Biochemist: The site on this Nudix hydrolase domain-containing protein mixes aromatic rings, charged side chains and exposed backbone, so a binder has to cover greasy patches while satisfying their polar neighbours. Ours is a nanobody, with both chains numbered sequentially rather than by an antibody scheme.

The target is: MSKDIIFKTEEYVFSYRVAGLLVQNGKVLLQRPVGDTGYAIPGGHVALGETNEETLIREFKEEIDVDIKVDKLRWVGEIFFPWGDKPCHQICLFYDVSLTGDINIPLEGTFFGTEQLEGESFKLEFSWVDIKEIETIELYPIEAKQYLYEGLNEVKHFVYKEK

The starting nanobody is: DVQLVESGGGLVNPGGSLRLSCAASGRTFSIIRTGWFRQAPGKEREFVVAIYNNGSTNDAVSLEGRFTISRDNAKNTVYLQINSLRPEDTAVYYCASNDYNPLQFFFDADAWRYWGQGTLVTVSS

Backbone model:
Amino acid sequence: MSKDIIFKTEEYVFSYRVAGLLVQNGKVLLQRPVGDTGYAIPGGHVALGETNEETLIREFKEEIDVDIKVDKLRWVGEIFFPWGDKPCHQICLFYDVSLTGDINIPLEGTFFGTEQLEGESFKLEFSWVDIKEIETIELYPIEAKQYLYEGLNEVKHFVYKEK
Amino acid sequence: DVQLVESGGGLVNPGGSLRLSCAASGRTFSIIRTGWFRQAPGKEREFVVAIYNNGSTNDAVSLEGRFTISRDNAKNTVYLQINSLRPEDTAVYYCASNDYNPLQFFFDADAWRYWGQGTLVTVSS
């Protein structure tokens, strides 16, 4: 079974993730743990031996049972935030993705998916959020709000540091 | 800093109930969520349930809703109600809190900043 690229050292946690920007009818699909106030873009840790595309396809299938096509790379983030008493140094690549095959999820509103980790499952909340209203929600990384709104032609690189 | 102190552990019979307490002190205004983990002998700490400042909660699916978290803001205390206790619930129960949001990483014990010393719950067989 694949191993996630997350390495916990004495001083830092290194994390390598990918995320999928799934947009339908002007709404982007966001996720959060049930009960949480903060949204994130769906995705997961890249597994050792997988390409970014392979990871994204696997994660969307595992979490909400949909097939996707991975399109353009949109953003590359260097993301720094706390992980317990250590800093986390994260690299995250964000891709446009699109639904393929049979669509068995709602295309509006809120629904639930599951994530498996080491034999435990937990619920994630998924919500279709109108991009025109993106400023009204708590979304991480915060650069995503501006980038979703602007419709950029070139790959964006950003550095996010949580204080 | 934030200090967390658990209490309420003990020996209980299968099918019984127990309420654990987690009292917070120090810079409690910075806490955005509090949760419970447990560690059975020879196992890693595992996520049980958490409560956010807005009162929302999240719990591990495998625990079948037997674990309920609540908060008393006046006392800076969070409670864990454990019902229908089973021998496999025997563990040290830890209270934890964060002053930041780990988002989807909430189940990883290493992603939580403040910890209590733990309180032992033993369910007789």

Structural biologist: Every structure and binding outcome here is a computational estimate; none has been measured.

Biochemist: Is Leu103→His/Asp110→Trp, in CDR3, predicted to bind less well than the starting design?

Structural biologist: Yes, it is predicted to bind far less well. Leu103 rests against the target's Gly38 and Tyr140, while Asp110 forms a salt bridge to its Lys8. Losing either could be costly, but the variant cannot be placed reliably, so the cause is uncertain.

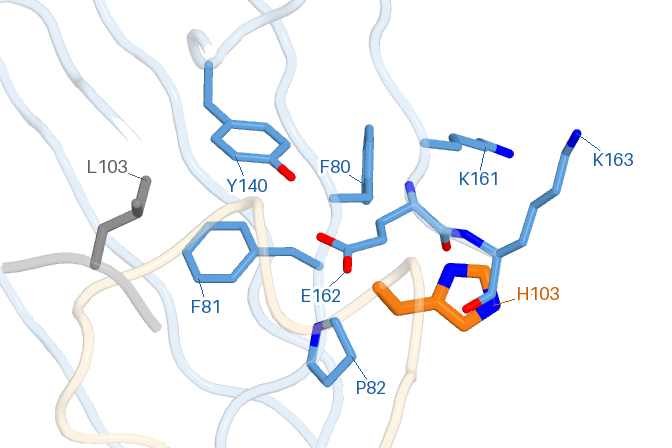
Leu103→His overlaid on the earlier pose near target Phe81 and Tyr140, with the old side chain gray, the new orange and target residues blue. In every panel, a dashed line is a polar contact in that particular model; the text follows the consensus of the predictions, so the two can differ.

Biochemist: If the current lead acquires Asn101→Gln in CDR3, which way does binding move?

Structural biologist: Probably nowhere, by prediction. The longer amide trades a hydrogen bond to target Asp36 for contact with target Tyr140, apparently an even exchange.

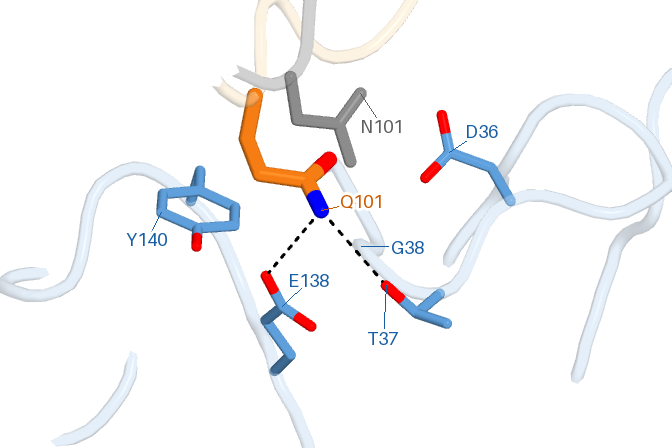
Asn101→Gln beside target Asp36 and Tyr140.

Biochemist: Tell me whether Trp112→Tyr, also in CDR3, gains or loses affinity.

Structural biologist: It loses predicted affinity, so the starting design stays. Either ring only grazes target Gly84, and binder Ala111 even gains a backbone hydrogen bond there. The contacts don't explain the loss.

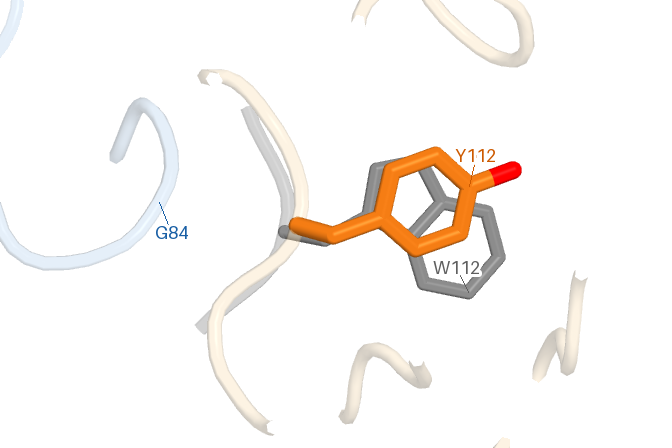
Trp112→Tyr near target Gly84.

Biochemist: Up, down or flat after Tyr52→Phe/Gln104→Met?

Structural biologist: Up, in the model, and this becomes the current lead. In CDR2, Phe52 covers target Gly35 and Asp36 as tyrosine does. In CDR3, glutamine hardly reaches the target, whereas Met104 settles against its Gln31, Arg32, Pro33 and Leu124. A flexible, nonpolar chain plausibly fits better there, though neither substitution is tested alone. Binder Asp59 also gains a salt bridge to target Lys123.

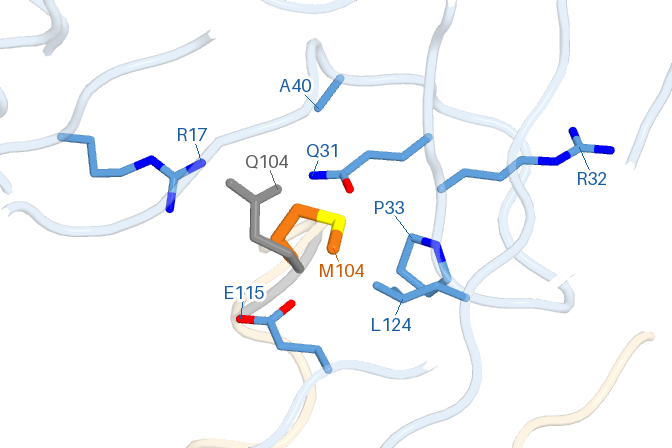
Gln104→Met among target Gln31, Arg32, Pro33 and Leu124.

Biochemist: Is Asn58→Leu/Phe105→Lys expected to bind less well?

Structural biologist: Yes, a large loss is expected. In CDR2, leucine cannot reproduce Asn58's hydrogen bonds to the backbone of target Val34 and Lys123. In CDR3, Phe105 lies against target Arg17, His45, Phe81 and Trp83, but lysine turns to target Asp4 and Ile6, and the pose shifts. Either change could be responsible.

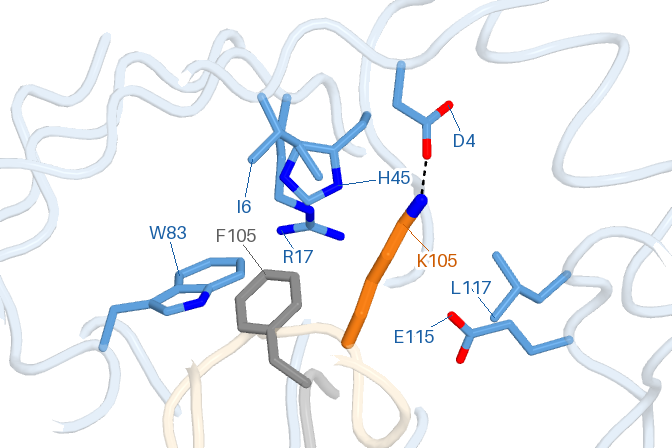
Phe105→Lys with target Asp4, Ile6, His45 and Trp83.

Biochemist: Suppose the current lead acquires Phe106→Leu in CDR3. Where does binding go?

Structural biologist: Upward, the model predicts, and the substitution is kept. Both side chains touch target Pro33, but now binder Phe107 reaches it too, and binder Ala60 meets target Phe122. The smaller residue may let its neighbours settle, despite lost contacts with target Glu120 and Trp83.

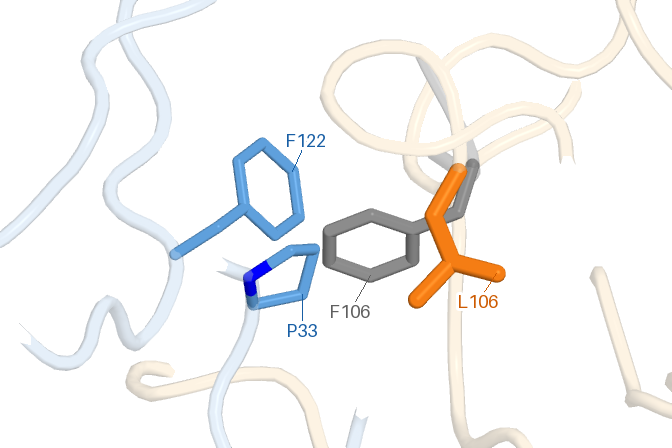
Phe106→Leu beside target Pro33 and Phe122.

Biochemist: Does Asn101→Arg/Leu103→Ile/Phe105→Tyr gain or lose affinity?

Structural biologist: It loses computed affinity. Arg101 trades a hydrogen bond to target Asp36 for a salt bridge to target Glu138. Ile103 gives up leucine's packing against target Gly38, Tyr39, Ala40 and Tyr140, and Tyr105 loses target Arg17. The lost packing may outweigh the new charge pair.

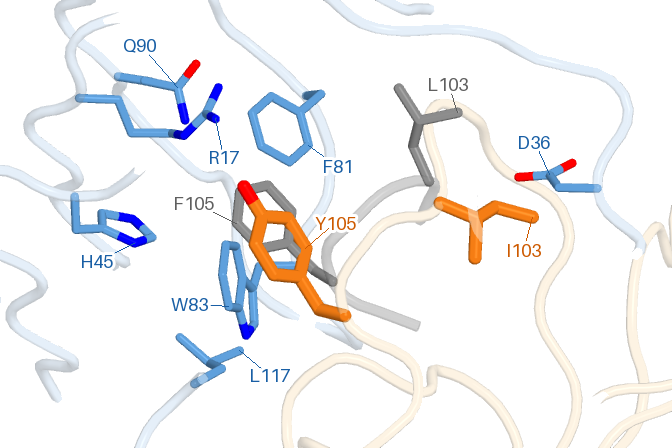
Phe105→Tyr/Leu103→Ile with target Arg17, Asp36, Phe81 and Trp83.

Biochemist: After Ser56→Gly/Asn101→Arg/Phe107→Gly, is binding up, down or flat?

Structural biologist: Up, by prediction, and all three carry forward. Arg101 now pairs with the target's Asp36 and Glu138, hydrogen-bonds to its Thr37 and leans on its Tyr140. Gly56 in CDR2 largely releases target Gly35, and Gly107 in CDR3 does likewise with target Pro33 and Phe122, while binder Asn54 gains a hydrogen bond to that Gly35 backbone. Arginine suits the acidic patch, but the glycines might help by letting the loops adjust.

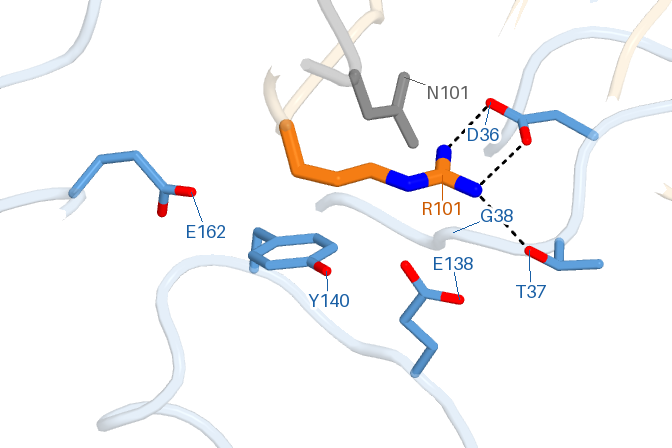
Asn101→Arg among target Asp36, Thr37, Glu138 and Tyr140.

Biochemist: Would Asn54→Tyr/Asn58→Phe/Leu106→Tyr be expected to bind less well than the current lead?

Structural biologist: Yes, a steep drop is predicted. All three rings find contacts, and Tyr106 hydrogen-bonds to target Asp36. However, the asparagines' bonds to the target backbone at Gly35, Val34 and Lys123 vanish, along with binder Asp59's salt bridge. Bulk seems a poor replacement for that polar network.

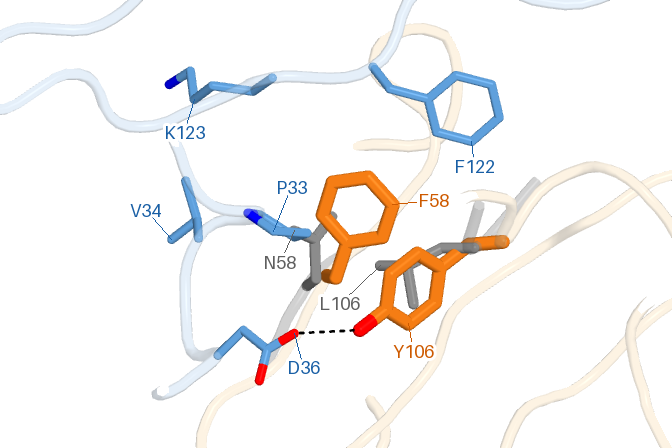
Asn58→Phe/Leu106→Tyr near target Pro33, Val34, Asp36 and Lys123.

Biochemist: If the current lead takes Arg101→Gln, which direction does binding move?

Structural biologist: It is predicted to stay flat. Glutamine loses both salt bridges, keeps contact with target Tyr140 and adds a backbone hydrogen bond to target Glu162. The charge therefore looks dispensable.

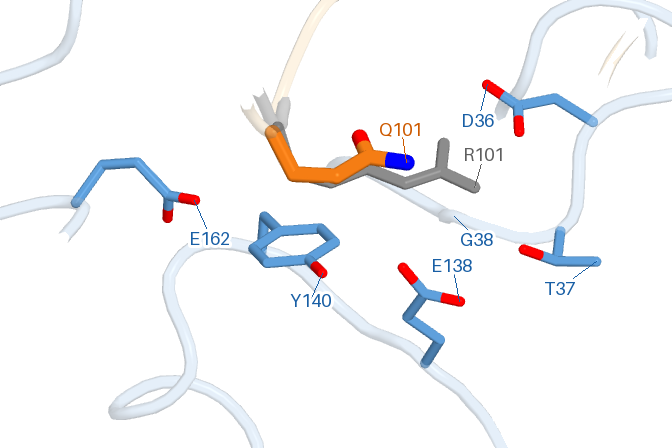
Arg101→Gln with target Asp36, Glu138, Tyr140 and Glu162.

Biochemist: Tell me whether Leu106→Met/Gly107→Asn gains or loses affinity.

Structural biologist: Neither; modelled affinity is about the same. Methionine keeps leucine's contacts with target Pro33 and Phe122. Asn107 reaches the target's Leu117, Phe122 and Glu120 backbone, perhaps only repaying the cost of taking an amide out of water.

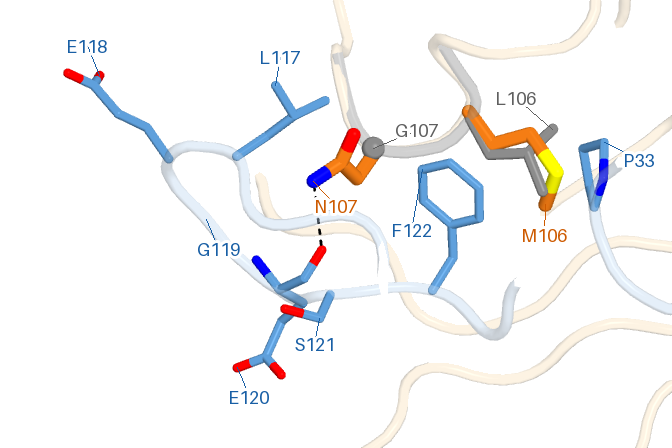
Gly107→Asn/Leu106→Met beside target Pro33, Leu117, Glu120 and Phe122.

Biochemist: Up, down or flat for Arg101→His/Gly107→Ile?

Structural biologist: Down, in the prediction. Histidine only brushes the target's Asp36, Glu138 and Tyr140, while Ile107 adds contact with its Leu117 and Phe122. Since glutamine manages without the salt bridges, I suspect the lost Tyr140 packing or the stiffer, branched residue at binder position 107.

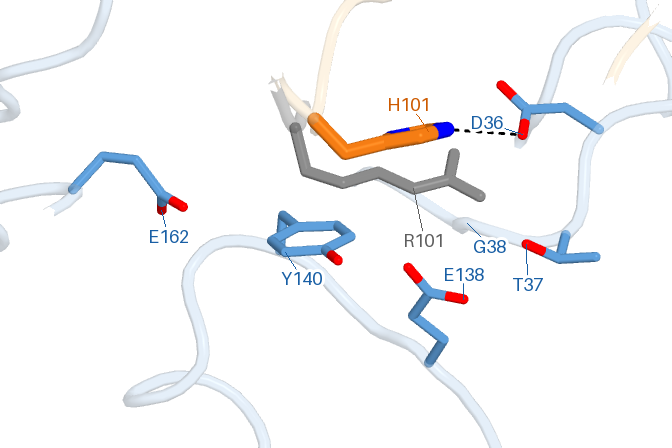
Arg101→His near target Asp36, Glu138 and Tyr140.

Biochemist: Would Tyr100→Leu, in CDR3, be expected to bind less well?

Structural biologist: No, comparable binding is expected. Both residues sit against target Pro82, which suggests that this contact needs no aromatic ring.

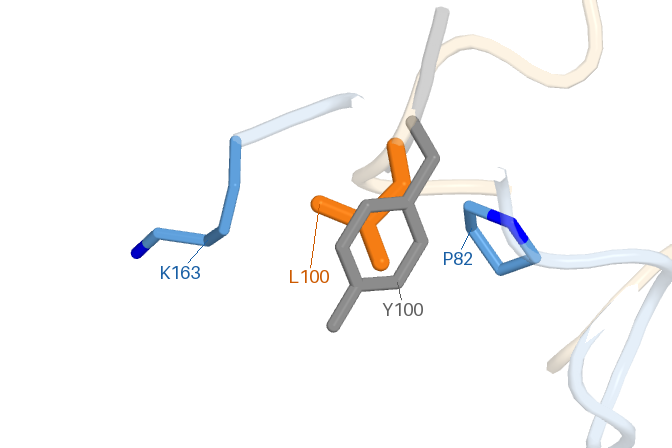
Tyr100→Leu beside target Pro82 and Lys163.

Biochemist: Imagine the current lead with Phe105→Met. Which way does binding go?

Structural biologist: Probably nowhere, according to the model. Methionine preserves the packing against target Phe81 and Trp83, and its polarizable sulfur generally sits well beside aromatic rings.

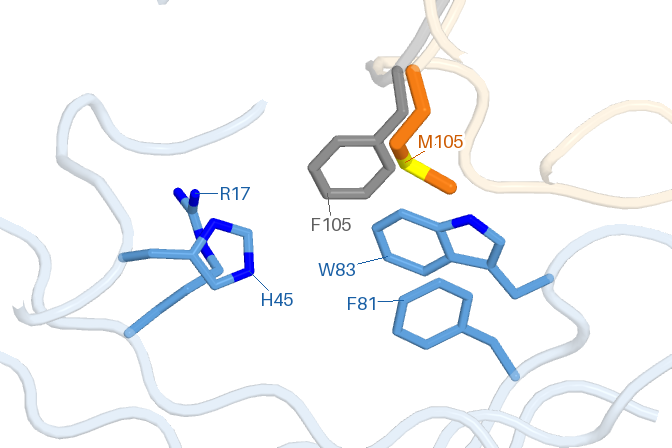
Phe105→Met with target Phe81 and Trp83.

Biochemist: Does Arg101→Pro/Phe105→Tyr gain or lose affinity?

Structural biologist: Neither; predicted affinity is essentially unchanged. Proline gives up the salt bridges but touches target Tyr140 and Glu162. Tyr105 keeps target Trp83 and exchanges the target's Phe81 for its His45, so packing may suffice at both positions.

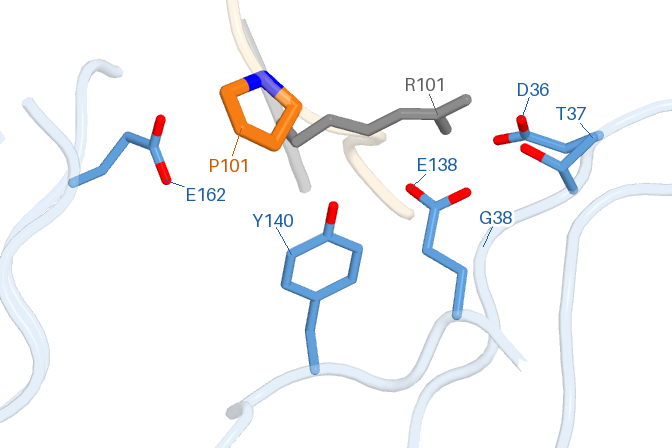
Arg101→Pro near target Tyr140 and Glu162.

Biochemist: Up, down or flat after Asn58→Ser/Leu103→Val/Phe105→Leu?

Structural biologist: Sharply down, as computed. Serine loses Asn58's hydrogen bonds to the target backbone, presumably for lack of reach, and binder Asp59 parts from target Lys123. Leu105 keeps target Trp83 but loses target Phe81. Binder position 103 makes little contact before or after, so the other two substitutions seem likelier causes.

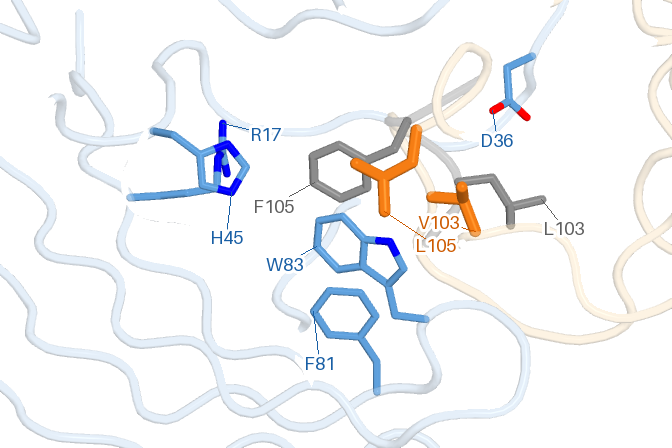
Phe105→Leu/Leu103→Val with target Asp36, Phe81 and Trp83.

Biochemist: Which design comes out best overall?

Structural biologist: The one carrying Tyr52→Phe/Ser56→Gly/Asn101→Arg/Gln104→Met/Phe106→Leu/Phe107→Gly. It is predicted to bind far better than the start, with a confidently modelled interface.

Its sequence is: DVQLVESGGGLVNPGGSLRLSCAASGRTFSIIRTGWFRQAPGKEREFVVAIFNNGGTNDAVSLEGRFTISRDNAKNTVYLQINSLRPEDTAVYYCASNDYRPLMFLGDADAWRYWGQGTLVTVSS

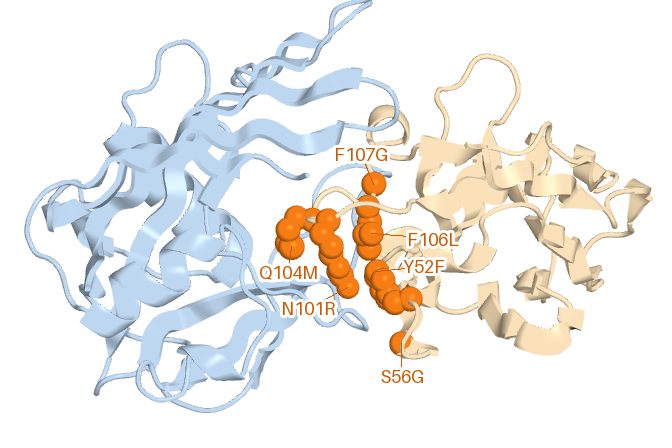
The whole complex, with the target pale blue, the binder pale orange and side chains that differ from the start as orange spheres.

Biochemist: So what does this target want from a binder?

Structural biologist: The predictions favor a nonpolar stretch of CDR3 with polar anchors around it. Binder Met104 and Leu106 gather around target Pro33, with leucine preferred to phenylalanine at 106. Phenylalanine or methionine at binder position 105 covers target Phe81 and Trp83. Binder position 101 accepts arginine or glutamine, both reaching target Tyr140, and 107 can do without a side chain. The apparent anchors are binder Asn54 and Asn58 on the target backbone, Asp59 on target Lys123, and Asp108 and Asp110 on target Lys8.

In the binder, the predictions disfavor Trp112→Tyr and, less certainly, lysine at 105 or replacing Leu103 or Asp110. They also favor keeping Asn58: it is never changed alone, but every trial that replaces it fares far worse.